Fitting a minibinder to a laccase domain-containing protein

On the laccase domain-containing protein from Helicobacter bilis, the binder covers a largely hydrophobic stretch of beta sheet and the helices and loops beside it. Every structure and binding change described here is a computational prediction, not an experimental observation.

Target sequence, possibly a single domain of the protein: MSMVADCNPILVYAKSQNVFAVLHAGRLGVCSKILTHALMLFMRDYGVKTQDICIFIGASIRKCCYKIDKNLALKLIQEFGEKYVICENNSYKFDMIGLLCDEIESFDISLSQVEIYPNCSCCDESYFSYRKENVTGRFGLFANLCD

Starting minibinder, 71 residues: RILDESDDTVIVELEDGSIIIVMVDPDDRDDLPIFDDGKSVEVNFDGKNLRVDMRIDEDGRFKANVTEIEN

Structure prediction before any mutation:
């Protein structure tokens, strides 16, 4: 039952320029590196320096719950390597957060500049029932997983 | 207020001069609703409280609306 629950809401913020990017990054967006496109826009078009970039990744389905089929797992391994695909007894899961973090570090952006909502949206009943708005105290990013 | 629009990106300038870039993966566009019940994201960061609504209009164009909300 893999409908459209694979969204990663991402906020990219440039302190020095009041520039914000709000990304809807599903599995396809993560794999096509939508975050890289946003970062290049910040640096190329707005002159943002990497030290001024802050990134927040909101609640999303995490590697503990995000099952994929074998054919997709093999394609992801071929494209990105084995690191992001978790194999357990003929069950495959995809670590989108791991891919995003390595992508961020490839720009020499320290993970100290990154905040990741700690709970899986699949496991967190309060997120689905109450739609929490500000979990971290400084950042809040919630997607409406409509319909 | 809208500075740029494309199939996967909307750039909006707020009244205070802030630039908001709303992006969607091209292959995820088909999951967005066609009417005003689109996906929304609420953003809270040091004195800014924004609601970003994302949808696809009747002509298949990506639309985004950014609203500042008071906390």
């Amino acid at each position: 039952m893999s409908m459209v629950a694979d969204c990663n809401p991402i906020l990219v913020y440039a302190k020095s320029q009041n520039v914000f990017a709000v990304l809807h990054a599903g599995r396809l967006g993560v794999c096509s590196k939508i975050l890289t496109h946003a970062l290049m826009l910040f640096m190329r078009d707005y002159g943002v320096k990497t030290q001024d970039i802050c990134i927040f990744i909101g609640a999303s389905i995490r590697k503990c719950c995000y099952k994929i089929d074998k054919n997709l797992a093999l394609k992801l391994i071929q494209e990105f390597g084995e690191k992001y695909v978790i194999c357990e007894n003929n069950s495959y899961k995809f670590d989108m957060i791991g891919l995003l973090c390595d992508e961020i570090e490839s720009f020499d952006i320290s993970l100290s500049q990154v905040e990741i909502y700690p709970n899986c949206s699949c496991c967190d009943e309060s997120y689905f029932s109450y739609r929490k708005e500000n979990v971290t105290g400084r950042f809040g990013l919630f997607a409406n997983l409509c319909d | 207020r809208i500075l740029d629009e494309s199939d996967d990106t909307v750039i909006v300038e707020l009244e205070d001069g802030s630039i908001i870039i709303v992006m969607v993966d091209p292959d995820d566009r088909d999951d967005l609703p066609i009417f005003d019940d689109g996906k929304s994201v609420e953003v809270n960061f040091d004195g800014k409280n924004l609601r970003v609504d994302m949808r696809i209009d009747e002509d298949g164009r990506f639309k985004a609306n950014v609203t500042e909300i008071e906390n």

The binder's third strand pairs with the target strand running from Asn18 to His24, while its fourth and fifth strands and a helix lie against the neighbouring surface. Below, target residues are always marked as such, and all others belong to the binder. Each mutant is compared with the reference, the best design so far.

Problem. What happens with lysine in place of Asp27 and tyrosine in place of Lys39?

Solution. Computed binding goes up, and this mutant becomes the reference. On the fourth strand, Lys39 touches only target His24, whereas tyrosine also reaches target Val4, Cys7 and Ala143, probably because a ring suits this fairly nonpolar patch. In the helix, Lys27 takes over Asp25's hydrogen bond to target Ser32. Either change could be responsible.

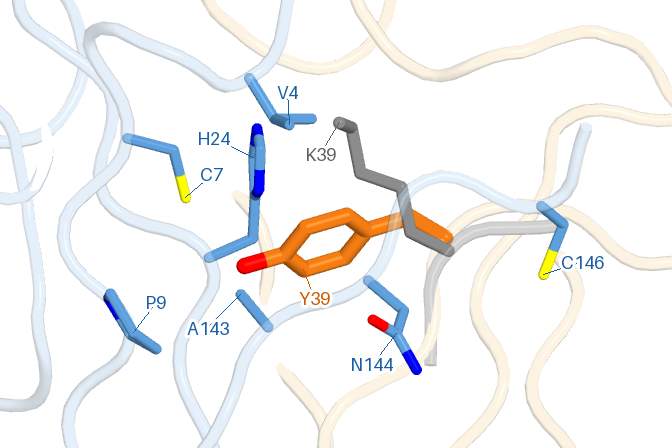
Tyrosine (new, orange) in place of Lys39 (old, gray), with target Val4, Cys7, His24 and Ala143 in blue. Here and below, any dashes link polar atoms that lie close in one sampled model; only those that persist from model to model count as bonds in the text.

Problem. How does the binder fare with asparagine in place of Asp8, methionine in place of Asp25 and tyrosine in place of Leu50?

Solution. It comes out behind in the prediction. Loop residue Met25 meets target Gly29 and Ile34, just as aspartate does, and position 8 makes no lasting contact. Tyr50 reaches target Phe20, but Ser18 loses its hydrogen bond to target Asn18 and Ile21 leaves target Tyr46, so the ring may crowd this end of the interface.

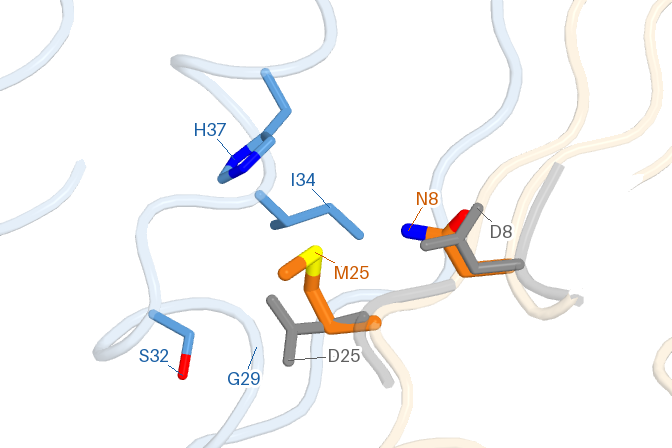
Methionine in place of Asp25 and asparagine in place of Asp8, with target Gly29 and Ile34.

Problem. What follows from leucine in place of Ile11, proline in place of Asp25, asparagine in place of Asp28 and glycine in place of Leu32?

Solution. Computed binding goes down sharply, and no reliable complex emerges. In the reference, Asp28 hydrogen-bonds to the backbone of target Gly26, Leu28 and Gly29 at the start of a helix, where negative charge is generally welcome. Removing that charge, stiffening the loop with proline or losing Leu32's contact with target His24 could each contribute.

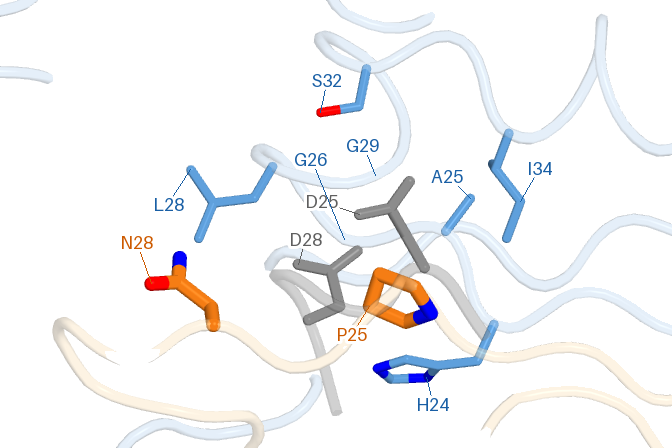
Asparagine in place of Asp28 and proline in place of Asp25, overlaid on the reference pose beside target Gly26, Leu28 and Gly29.

Problem. What about threonine in place of Asp25 and methionine in place of Val52?

Solution. The modelled interaction gets weaker. Thr25 adds hydrogen bonds to the backbone of target His24 and Gly26, and Met52 stays on target Val22. However, Ser18, Ile21 and Lys27 lose contacts with target Asn18, Tyr46 and Leu28 respectively, which may outweigh the new bonds.

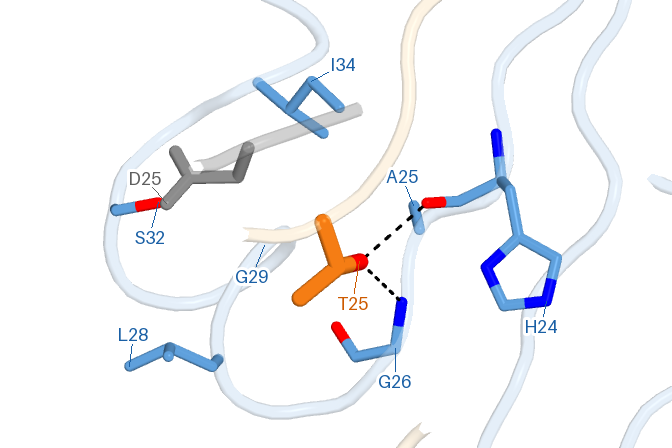
Threonine in place of Asp25, near target His24, Gly26 and Gly29.

Problem. What is the effect of valine in place of Ile11 and threonine in place of Val24?

Solution. Computed binding stays about level, and the reference stands. Thr24's hydroxyl adds a hydrogen bond to target His24, perhaps offset by lost packing against target Val4, Ile34 and Phe42. Either residue at position 11 only grazes target Tyr46.

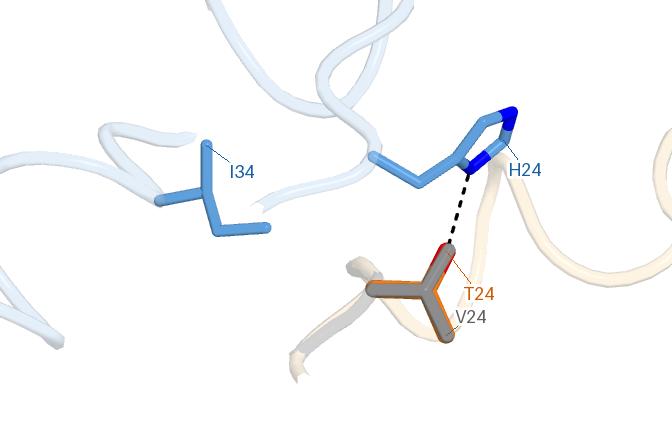
Threonine in place of Val24, with target His24 and Ile34.

Problem. How does a mutant with serine in place of Met23, methionine in place of Leu32, and arginine in place of both Glu42 and Phe45 compare?

Solution. It is predicted to bind far more weakly and cannot be placed with confidence. In the reference, Met23 rests against target Leu23, His37 and Ala38, and Phe45 against a patch including target Leu11, Tyr13 and Phe20. Polar replacements probably suit these sites poorly, though no single change is isolated.

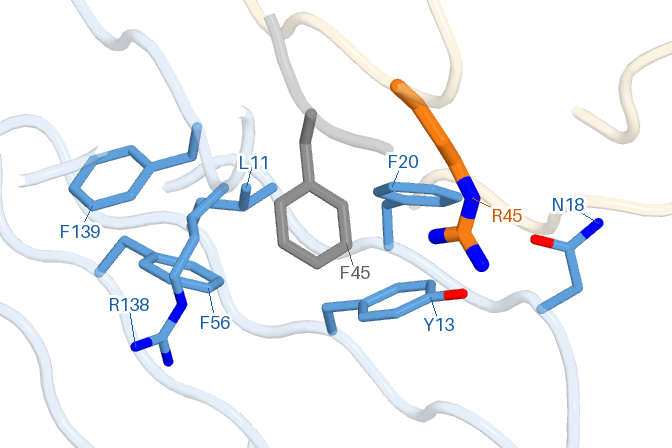
Arginine in place of Phe45, overlaid on the reference pose among target Leu11, Tyr13 and Phe20.

Problem. What comes of serine in place of Glu5 and aspartate in place of Asn44?

Solution. The prediction is essentially unchanged, and neither change is kept. Position 5 has no stable partner on the target. Asp44 lacks Asn44's backbone hydrogen bond to target Gly140 and merely brushes target Ala143 and Asn144, apparently at little cost.

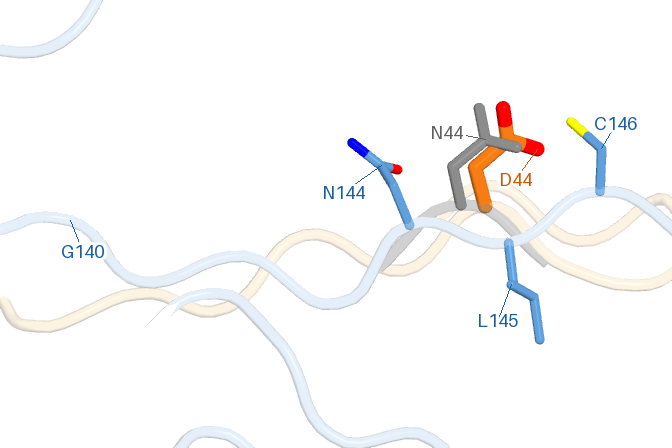
Aspartate in place of Asn44, with target Gly140 and Asn144.

Problem. What happens with asparagine in place of Asp8, methionine in place of Asp25, glutamate in place of Lys27 and glycine in place of Asp37?

Solution. This mutant comes out ahead in the prediction and becomes the reference. Met25 extends the loop's packing to target Ser32 and His37, Glu27 keeps the hydrogen bond to target Ser32, and Asp28 and Asp31 gain contacts with target His24. The changes at 8 and 25 also appear in the second mutant, so the difference presumably lies with Glu27, Gly37 (which has no steady contact) or keeping Leu50.

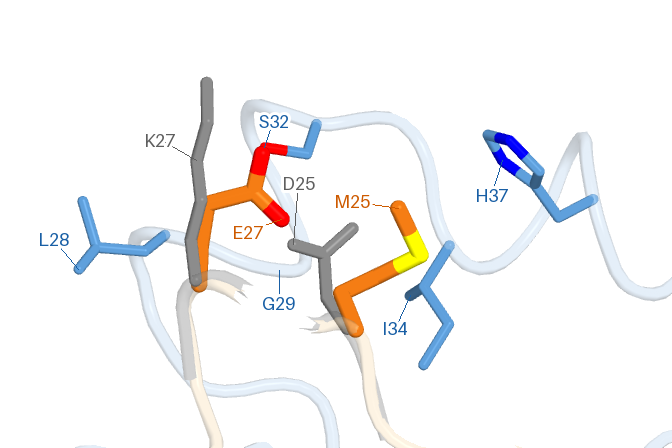
Methionine in place of Asp25 and glutamate in place of Lys27, with target Leu28, Ser32, Ile34 and His37.

Problem. What do arginine in place of Tyr39 and leucine in place of Phe45 do?

Solution. Computed binding goes down. Arg39 still touches target His24 but lacks tyrosine's hydrogen bond to it and its packing against target Ala143. Leu45 keeps target Phe20 while losing target Leu11, Tyr13 and Phe56. Aromatic rings seem to cover these sites better.

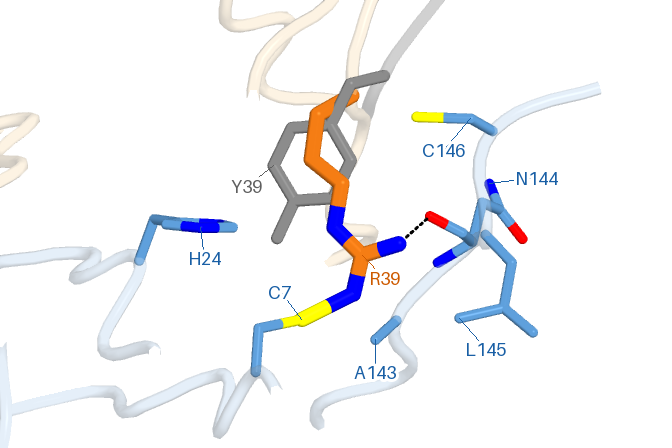
Arginine in place of Tyr39, beside target His24 and Ala143.

Problem. How does the binder respond to valine in place of Ile20 and lysine in place of Glu27?

Solution. It is predicted to bind more weakly. Val20 still meets target Phe20, but Lys27 makes no hydrogen bond to target Ser32, and a new salt bridge from Asp46 to target Lys15 apparently does not compensate. Lysine does make that hydrogen bond in the first mutant, so its loss may depend on context.

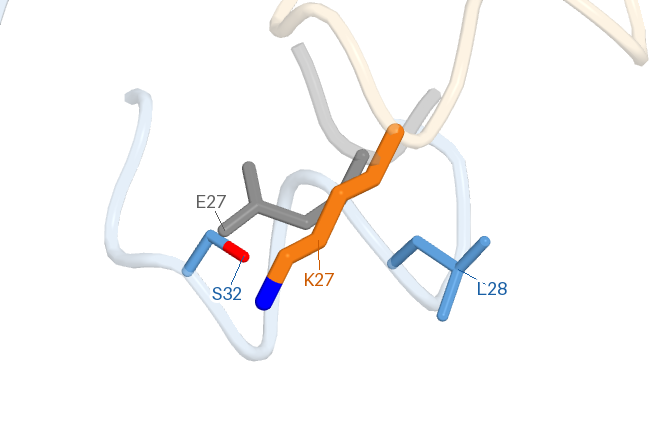
Lysine in place of Glu27, with target Leu28 and Ser32.

Problem. What about aspartate in place of Val12, isoleucine in place of Val22 and lysine in place of Asn65?

Solution. The modelled interaction gets much stronger, and all three changes pass into the reference. Their own contacts do not explain this: positions 12 and 65 have no steady partners, and position 22 only skims target Val22. Elsewhere, Leu14 and Leu50 gain target Phe20 and Ile20 gains target Val22 while some other contacts lapse, suggesting that the strands settle differently.

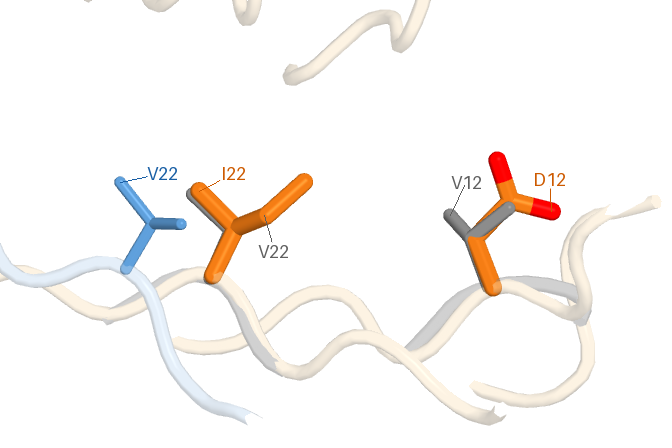
Isoleucine in place of Val22 and aspartate in place of Val12, with target Val22.

Problem. What follows from tyrosine in place of Leu14 and arginine in place of Glu42?

Solution. The mutant comes out far behind in the prediction, and the binder shifts. Position 14, on the second strand, moves from target Phe20 to target Ser32 and Ile34, and position 42 loses its backbone pairing with target Phe142. Arginine offers the same backbone groups, so that loss is probably an indirect effect of either change.

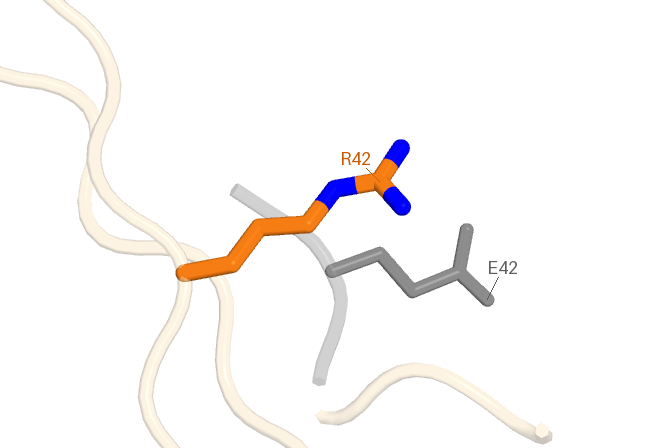
Arginine in place of Glu42, with the reference binder overlaid on the new pose and no target residue near enough to draw.

Problem. What is the effect of leucine in place of Ile11, alanine in place of Asp28, lysine in place of Glu42 and phenylalanine in place of Leu50?

Solution. Computed binding goes down steeply. Alanine's methyl group cannot make Asp28's hydrogen bonds to target Gly26 and Gly29. Lys42 touches target Tyr130 and Phe142 but loses the backbone pairing, Phe50 leaves target Phe20, and position 11 still grazes target Tyr46. Several losses may share the blame.

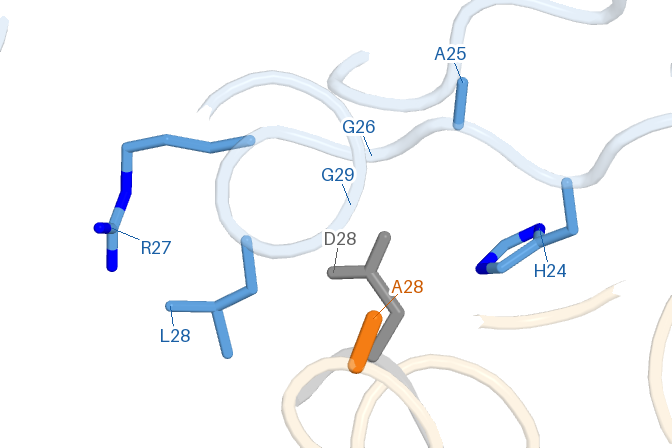
Alanine in place of Asp28, near target His24, Gly26 and Gly29.

Problem. How does the binder fare with glutamate in place of both Leu14 and Asp28, phenylalanine in place of Val41 and tyrosine in place of Phe45?

Solution. It is predicted to bind much more weakly, in a shifted pose. Glu28 still bonds to the start of the target helix, but Glu14 leaves target Phe20. Position 41 trades target Val22 and Ala143 for target Pro9 and Phe56, and Tyr45 moves from the aromatic patch to target Cys54. Added bulk and charge may displace the sheet.

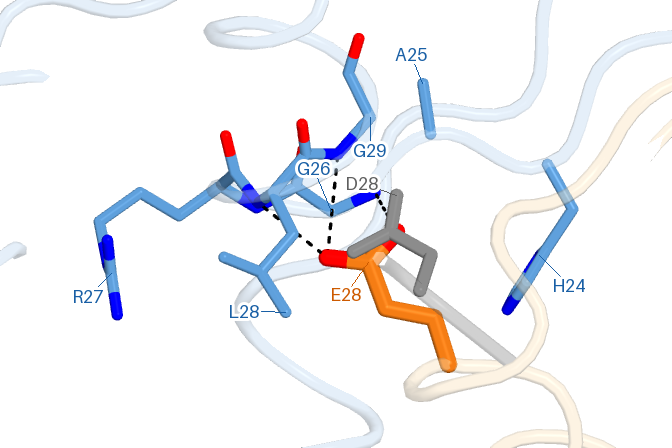
Glutamate in place of Asp28, with target Gly26, Arg27, Leu28 and Gly29.

Problem. What comes of methionine in place of Tyr39 and threonine in place of Val41?

Solution. The modelled interaction gets weaker. Met39 lies against target His24 and Leu145 but lacks tyrosine's hydrogen bond, and both positions lose target Ala143. Thr41 also brings a hydroxyl beside target Val22 and Leu141, probably a poor match for these nonpolar neighbours.

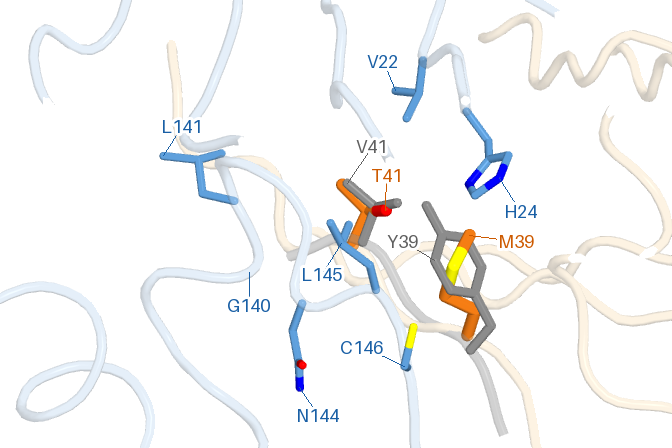
Methionine in place of Tyr39 and threonine in place of Val41, with target Val22, His24, Leu141 and Leu145.

Problem. What happens with methionine in place of Leu14 and alanine in place of Val52?

Solution. The mutant comes out behind in the prediction. Ala52 sits against target Val22, but positions 14 and 50 both lose target Phe20, and Ile21 loses target Val19 and Tyr46. New contacts from Ser18, Val41 and Val43 seem not to make up for this.

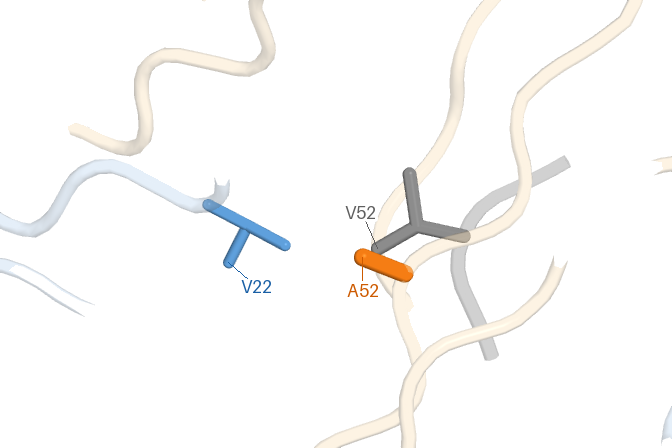
Alanine in place of Val52, beside target Val22.

The best design overall is the eleventh mutant, predicted to bind far more tightly than the start. It carries Asn8, Asp12, Ile22, Met25, Glu27, Gly37, Tyr39 and Lys65.

Final sequence: RILDESDNTVIDELEDGSIIIIMVMPEDRDDLPIFDGGYSVEVNFDGKNLRVDMRIDEDGRFKAKVTEIEN

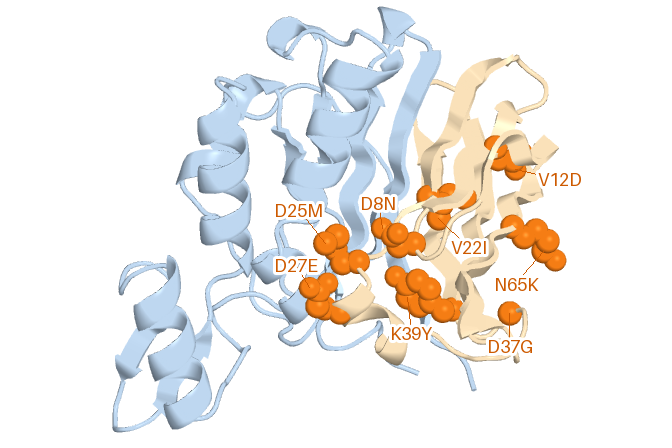
The final complex, with the target pale blue, the binder pale orange and side chains that differ from the start as orange spheres.

The predictions favor a binder that pairs backbones with the target along two strands: Ile19, Ile21 and Met23 with target Asn18 to His24, and Gly38, Ser40, Glu42 and Asn44 with target Gly140 to Cys146. They favor hydrophobic side chains along the first of these, leucines at 14 and 50 around target Phe20, and a compact nonpolar residue at 41. Aromatic rings appear to suit two sites, with Tyr39 at target His24 and Phe45 among target Leu11, Tyr13 and Phe20. By the target helix, the favored arrangement has Asp28 accepting backbone hydrogen bonds, Glu27 bonding to target Ser32 and Met25 packing alongside.

The predictions argue against replacing Asp28, Tyr39 or Phe45, putting positive charge at 42, or adding large rings at 14, 41 or 50. Because the changes come in groups, each of these preferences remains an inference.